# Shaping an antibody interface against a bacterial helix-turn-helix protein

The target is a helicase helix-turn-helix domain-containing protein from Pseudobacteroides cellulosolvens, and the sequence used here may be a single domain of it. The binding site spans several helices and the loops beside them.

Target sequence: MKTSTIEDHLSTFVASGELKISELIEQPRLDLIVSAFKKHGTAFIQPVKEELRDDVTYGELKLVKAYLMSGRY

The binder is an antibody Fv, made of the variable domains of a heavy chain (HC) and a light chain (LC), each numbered sequentially as shown.

Starting design: VH: QVQLVQSGAEVKKPGASVKVSCKASGYTFTDYAINWVRQAPGQGLEWMGNIIDEEDETNYNEKFKNRVTMTRDTSTSTVYMELSSLRSEDTAVYYCARTQANDLAYWGQGTLVTVSS VL: DIVMTQSPDSLAVSLGERATINCKSSQSLVDPVNKKNFVTWYQQKPGQPPKLLIYWADTLQSGVPDRFSGSGSGTDFTLTISSLQAEDVAVYYCQNVYSLPQTFGGGTKVEIK

Here is the predicted structure of the unmutated complex.
Amino acid sequence: MKTSTIEDHLSTFVASGELKISELIEQPRLDLIVSAFKKHGTAFIQPVKEELRDDVTYGELKLVKAYLMSGRY
Amino acid sequence: QVQLVQSGAEVKKPGASVKVSCKASGYTFTDYAINWVRQAPGQGLEWMGNIIDEEDETNYNEKFKNRVTMTRDTSTSTVYMELSSLRSEDTAVYYCARTQANDLAYWGQGTLVTVSS
Amino acid sequence: DIVMTQSPDSLAVSLGERATINCKSSQSLVDPVNKKNFVTWYQQKPGQPPKLLIYWADTLQSGVPDRFSGSGSGTDFTLTISSLQAEDVAVYYCQNVYSLPQTFGGGTKVEIK
Repeated sequence: MKTSTIEDHLSTFVASGELKISELIEQPRLDLIVSAFKKHGTAFIQPVKEELRDDVTYGELKLVKAYLMSGRY
Repeated sequence: QVQLVQSGAEVKKPGASVKVSCKASGYTFTDYAINWVRQAPGQGLEWMGNIIDEEDETNYNEKFKNRVTMTRDTSTSTVYMELSSLRSEDTAVYYCARTQANDLAYWGQGTLVTVSS
Repeated sequence: DIVMTQSPDSLAVSLGERATINCKSSQSLVDPVNKKNFVTWYQQKPGQPPKLLIYWADTLQSGVPDRFSGSGSGTDFTLTISSLQAEDVAVYYCQNVYSLPQTFGGGTKVEIK
């Protein structure tokens, strides 16, 4: 199973509220990622990865996108 | 300076395959997605798909999904697009393009693929 | 798939006059979080690859002359050339950059009358 498949499953739980984003990503880091998504939109994670580069992982970006799309922020 | 240099023109018969290369330079290759867009003579632009950094994930336009394969070689900074079972309507200029955010800001010079019997 | 419909297919405009190109999407292209419209405009001259003009429906790419402007929201978008120049003769394309597949409009050929 690819790492991206595991991350997709975790994102589903964040989207449903079964996992709280605060338990997975510390607040200062979450604030950084949320700010980048607000700047670039949520259509794709690639533009956010391009801005934040090695400071973040694709897994974190998938989780935060799911969180933002859930409306729980 | 960002550059995308594509392989040369190809002439193919129906039923064959073609593999077009796109060599990237002037940026960190693995940080950006590469998209493929084609244009039949006198016609508009058609998005074919992309390959992204995340484990070489590919997204294909459903129109091509059983005939197109996109791969990359990070050691040579080169992306490949292979189209199989060629038909005369696949005659087109094939472009690779790199994103800037959501937009195709940098384009290769195009590769003419002619499919004729 | 999101369908991008451009009109007109071709347009003849006198030098110095306004050219207006329309693009309509089959569904809203507004990002639910940042509220930007995810439509991109390109210019393509014969024998050349497309050139990025406008992103987010209304924001000029660096180096693009300010006679180009974009507007619109939701499903209806417009590219305007306020004073057509000889070098603006080209085909113009809108593109959905909201979702995959990132479909293009059919193009609008702009010519000098």

Every structure and every effect on binding below is the estimate of a structure prediction model, not a measurement.

In the starting complex, the LC lies along target residues K38 to F44, while the HC reaches target Q46, E50, R53, Y58 and K62. Each step makes one mutation in the running best, initially the starting design, and is compared with it.

## CDR-L1 and CDR-H1

Step 1. Swapping in LC V33T is predicted to leave the antibody a far weaker binder of the target. This CDR-L1 valine rests against target K38 and T42, whereas the threonine variant cannot be placed reliably on the target. Threonine has nearly the same shape but trades a methyl for a hydroxyl, which suggests that the spot needs a nonpolar group. Valine stays.

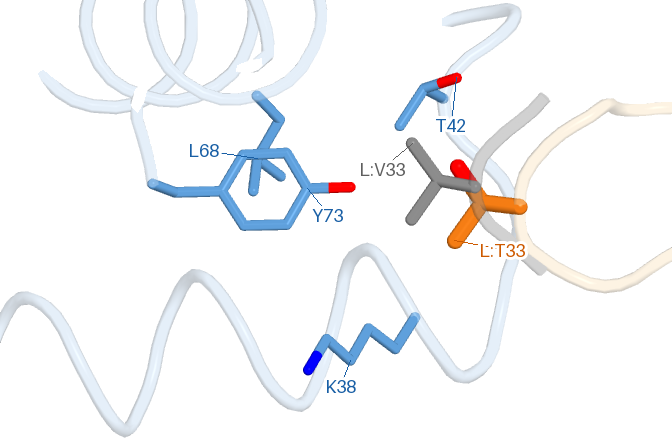
LC V33T near target K38, T42, L68 and Y73, with the old side chain gray, the new one orange and target residues blue. Throughout, dashed lines are the polar contacts of just the one model drawn; only those that persist from model to model count as bonds in the text.

Step 2. Introducing LC D31Y is expected to lower binding sharply. The aspartate, also in CDR-L1, lies against target G41 and T42 and hydrogen-bonds to both the backbone and the side chain of T42. With tyrosine, no dependable complex emerges. A bulky ring probably cannot reproduce the close fit of a small carboxylate, and the mutation is dropped.

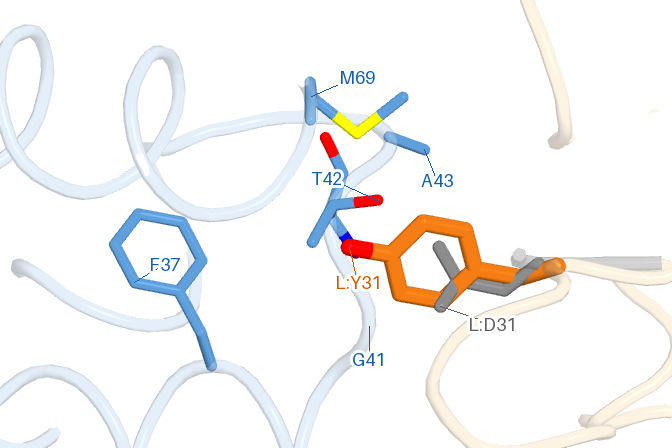
LC D31Y, laid onto the earlier design's pose, near target F37, G41, T42, A43 and M69.

Step 3. The HC Y32N substitution is about neutral for predicted affinity. In CDR-H1, the tyrosine leans on target E50, and asparagine hydrogen-bonds to it instead. Salt bridges appear from HC R98 to target E50 and from HC E57 to target K62, and LC V33 reaches target Y73, but HC A101 loses its backbone hydrogen bond to E50. The changes seem to balance, and tyrosine is retained.

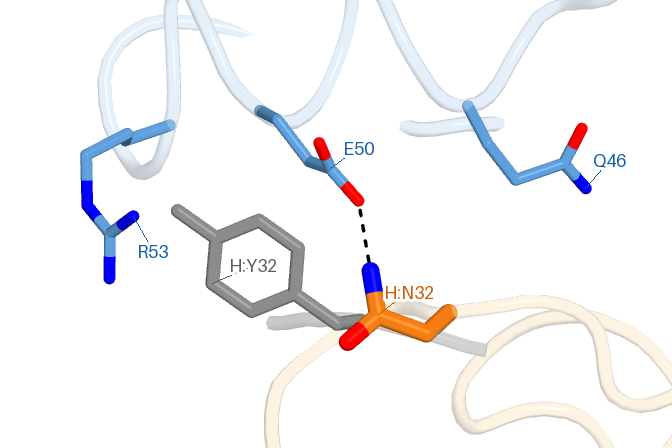
HC Y32N with target Q46, E50 and R53.

Step 4. Swapping in LC N34R is computed to make a much weaker binder. This CDR-L1 asparagine sits against target K38 and G41 and hydrogen-bonds to the backbone of K39. The arginine variant has no trustworthy binding pose. A long, positive side chain plausibly suits neither the short reach to that backbone nor the neighbouring lysines, so asparagine stays.

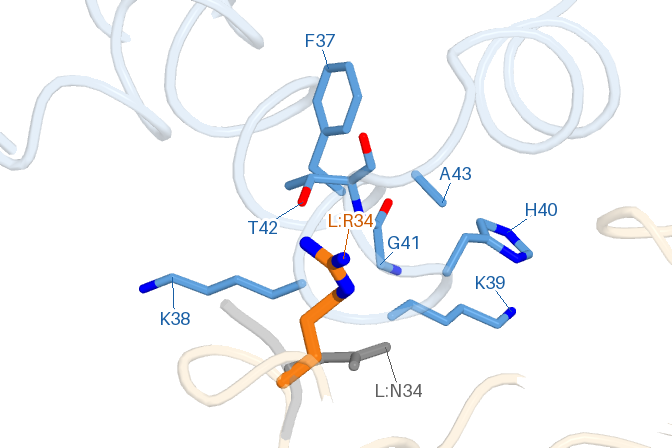
LC N34R, laid onto the earlier design's pose, beside target residues F37 to A43.

Step 5. Introducing LC D31P greatly lowers predicted binding, and the model again fails to settle on a complex. Proline's side chain cannot make the aspartate's hydrogen bonds to target T42. It also restricts the backbone, which may distort a loop that already has a proline at LC 32. It is discarded.

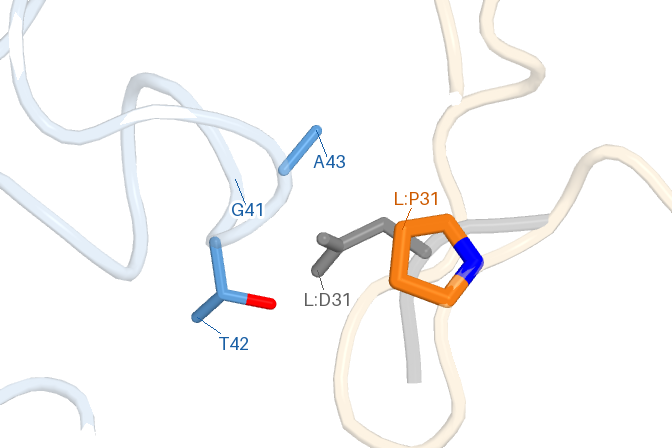
LC D31P, laid onto the earlier design's pose, near target G41, T42 and A43.

Step 6. The LC V33F substitution enhances predicted affinity for the target. Phenylalanine keeps the valine's contacts with target K38 and T42 and extends to F37, L68 and Y73, although LC P32 slips away from target M69. The ring appears to cover a hydrophobic patch that valine is too short to fill, in keeping with the poor showing of polar threonine. This variant becomes the running best.

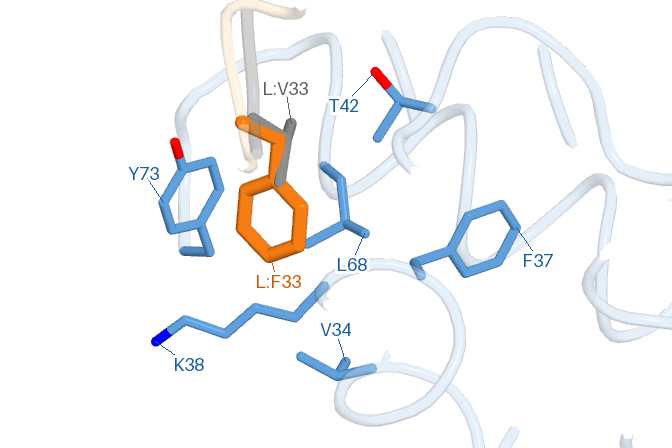
LC V33F among target V34, F37, K38, T42, L68 and Y73.

## The heavy-chain loops

Step 7. Swapping in HC I52V should, by the prediction, leave an equally good binder. Isoleucine and valine at this CDR-H2 position both only graze target Q46, so removing one carbon probably costs little. The running best keeps isoleucine.

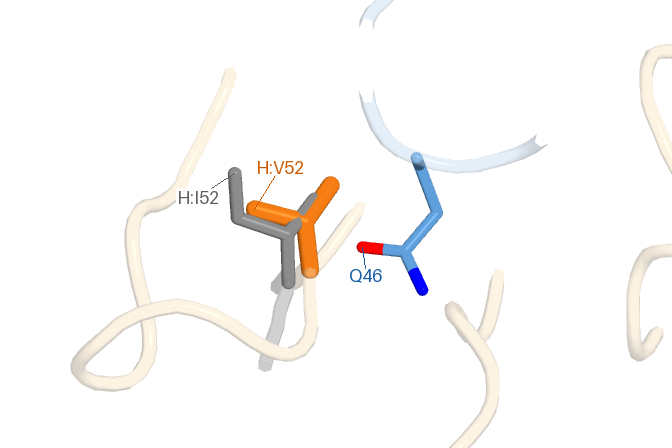
HC I52V beside target Q46.

Step 8. Introducing HC T99S is expected to leave binding intact. Threonine in CDR-H3 hydrogen-bonds to target E50, and serine does the same. Both offer a hydroxyl to the carboxylate, and threonine's extra methyl seems to matter little. The mutation is not carried forward.

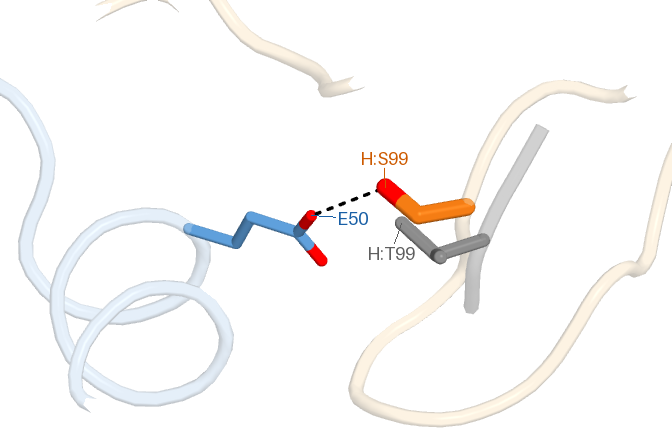
HC T99S beside target E50.

Step 9. The HC D31E substitution makes little difference to computed affinity. This CDR-H1 aspartate lies against target R53, forms a salt bridge with it, and hydrogen-bonds through its backbone to target Q46. Glutamate preserves all of this and adds a backbone hydrogen bond to R53. The flexible arginine can presumably meet an acid of either length. Aspartate remains.

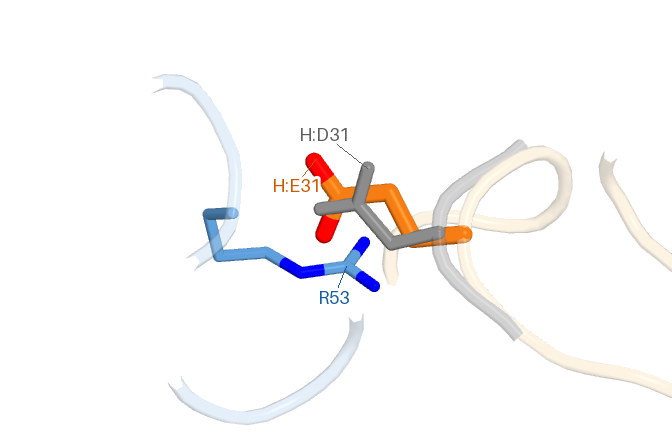
HC D31E beside target R53.

## Around target H40 to A43

Step 10. Swapping in LC D31N is predicted to weaken the binder severely. The aspartate's hydrogen bonds to target T42 give way to a complex too uncertain to interpret. Asparagine is almost the same size, so bulk cannot be the whole problem at this position. The likelier need is for the charged carboxylate, in which both oxygens accept hydrogen bonds. Aspartate is kept.

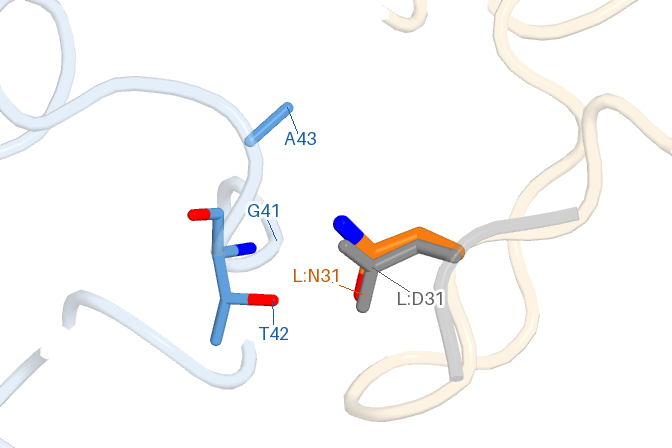
LC D31N, laid onto the earlier design's pose, near target G41, T42 and A43.

Step 11. Introducing LC D31E lowers modelled binding, though less drastically. Glutamate still touches target G41 and keeps the hydrogen bonds to T42. Elsewhere, LC N34 loses contact with target K38, HC D53 loses a hydrogen bond to target Y58, and HC D31 eases off target R53 and comes near the like-charged target D54. The extra methylene may shift the whole antibody slightly. The running best is unchanged.

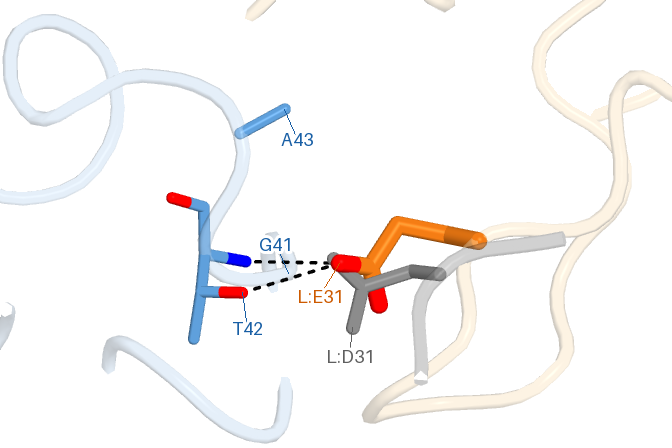
LC D31E with target G41, T42 and A43.

Step 12. The LC F38E substitution greatly reduces predicted affinity. Phenylalanine at this end of CDR-L1 only brushes target H40 and G41, and glutamate touches them and A43 just as lightly. HC D53 loses its hydrogen bond to target Y58, while contacts form with target V34, F44 and M69. These shifts do not explain so large a drop. One possibility is that a carboxylate is costly in space a ring used to fill. The mutation is rejected.

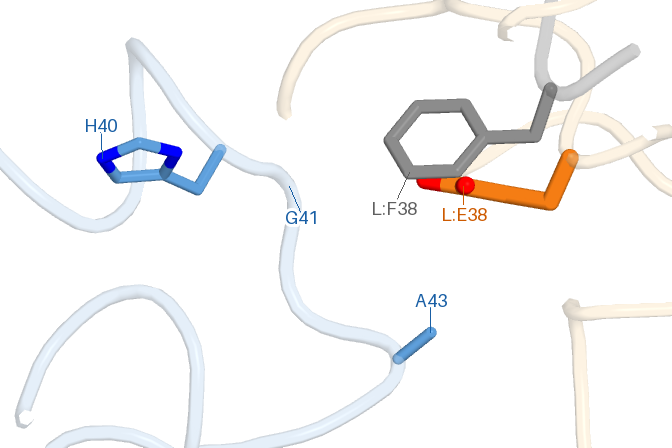
LC F38E near target H40, G41 and A43.

Step 13. Swapping in HC A101S is predicted to give a stronger binder. Alanine in CDR-H3 hydrogen-bonds to target E50 through its backbone, whereas serine bonds to target H40 instead, and the adjacent HC N102 gains a hydrogen bond to the H40 backbone. LC P32 regains target M69 and LC F33 reaches target V34, while LC N34 loses contact with G41. The small added hydroxyl seems to tie CDR-H3 to the region the LC already holds. This is the new running best.

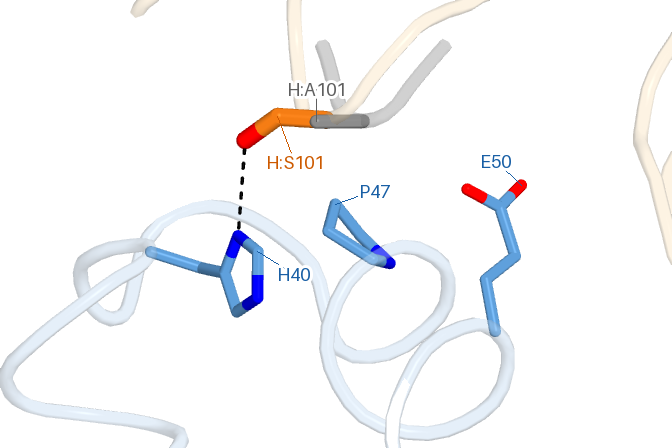
HC A101S with target H40, P47 and E50.

Step 14. Introducing LC D31E, now alongside HC S101, is again expected to lower binding. Glutamate matches the aspartate's contacts with target G41 and T42, hydrogen bonds included, but LC F38 loses its hold on target H40 and G41. As in step 11, the longer acid seems to keep its own bonds at the expense of other residues. Aspartate stays.

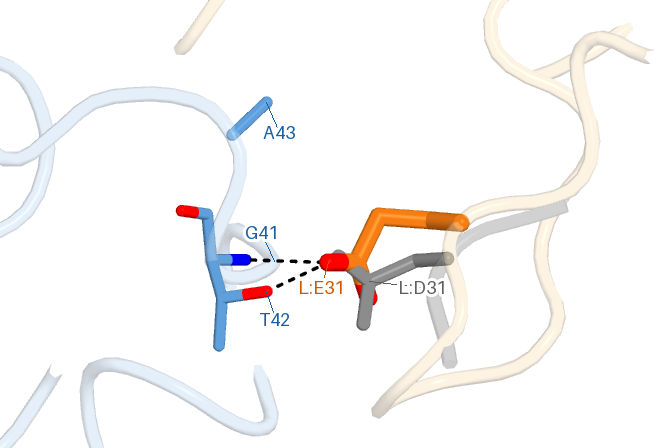
LC D31E with target G41, T42 and A43.

## CDR-H3, CDR-H2 and CDR-L1

Step 15. The HC A105L substitution is roughly neutral with respect to predicted affinity. Neither residue at this CDR-H3 position makes lasting contact with the target, so the added hydrophobic bulk has no evident partner there. LC F38 loses contact with target H40, at no clear cost. Alanine is retained.

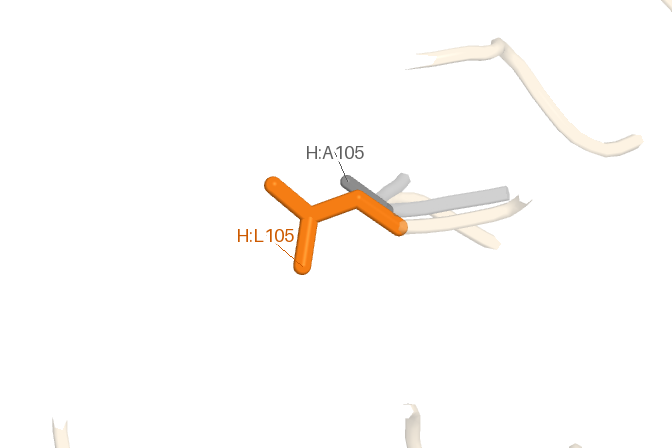
HC A105L, with no target residue close enough to be drawn.

Step 16. Swapping in HC I52V on the current running best once more yields a binder of about equal predicted strength. Both side chains still just skim target Q46, which suggests that the position remains peripheral. Isoleucine stays.

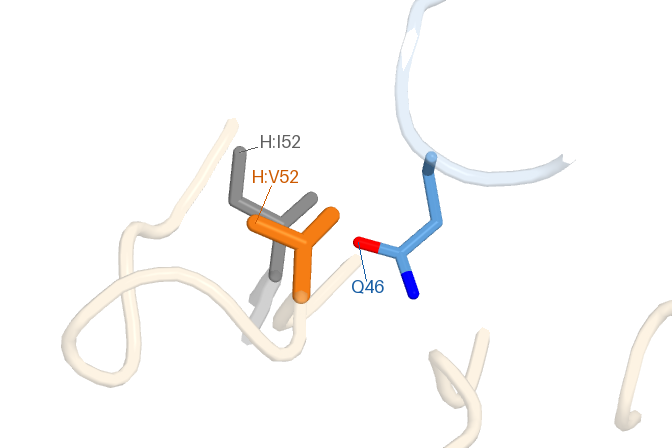
HC I52V beside target Q46.

Step 17. Introducing LC F38H is predicted to raise binding to the target. Phenylalanine by now rests against target H40 and G41. Histidine makes only light contact, from H40 to A43, and LC W56 in CDR-L2 moves in against H40 and G41. The benefit may therefore be indirect, with a smaller ring making room for the tryptophan. Unlike glutamate, histidine remains aromatic and is mostly uncharged. The mutation is kept.

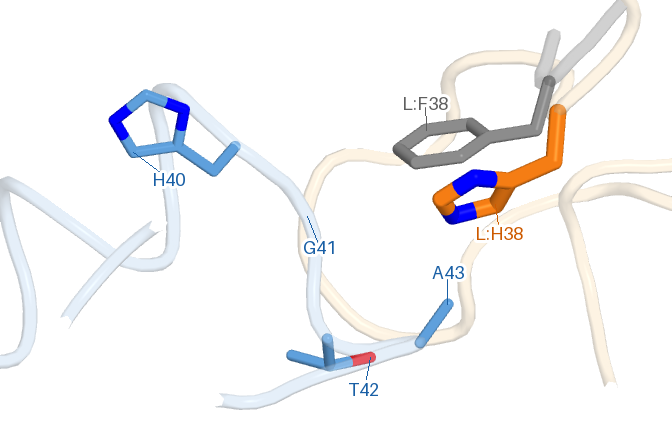
LC F38H near target H40, G41, T42 and A43.

## The assembled interface

The best design overall carries LC V33F, HC A101S and LC F38H. It is predicted to bind far better than the starting design, and its interface is modelled with confidence.

Final design: VH: QVQLVQSGAEVKKPGASVKVSCKASGYTFTDYAINWVRQAPGQGLEWMGNIIDEEDETNYNEKFKNRVTMTRDTSTSTVYMELSSLRSEDTAVYYCARTQSNDLAYWGQGTLVTVSS VL: DIVMTQSPDSLAVSLGERATINCKSSQSLVDPFNKKNHVTWYQQKPGQPPKLLIYWADTLQSGVPDRFSGSGSGTDFTLTISSLQAEDVAVYYCQNVYSLPQTFGGGTKVEIK

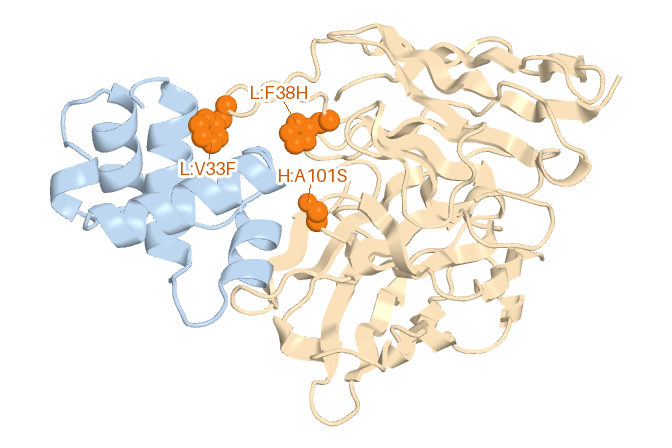
The whole final complex, with the target pale blue, the binder pale orange and the side chains that differ from the start as orange spheres.

## What this target wants from a binder

The predictions favor a close fit around target K38 to T42. LC 31 should be aspartate, hydrogen-bonded to target T42: glutamate does worse, and asparagine, proline and tyrosine far worse. LC 33 does best with a large hydrophobic ring against target V34, F37, L68 and Y73, and poorly with polar threonine. LC 34 favors its short, neutral asparagine over arginine.

At target H40, the predictions favor a small hydroxyl at HC 101, supported by HC N102, and histidine at LC 38, with LC W56 against the target. Glutamate at LC 38 is to be avoided.

The other heavy-chain positions tried are more forgiving. Either acid at HC 31 pairs with target R53, while threonine or serine at HC 99 and tyrosine or asparagine at HC 32 serve target E50. The changes at HC 52 and 105 bring no predicted gain. HC D53 and E54, against target R53, Y58 and K62, and LC L100 and Q102, against target F44, also help form the modelled interface, but their preferences remain untested.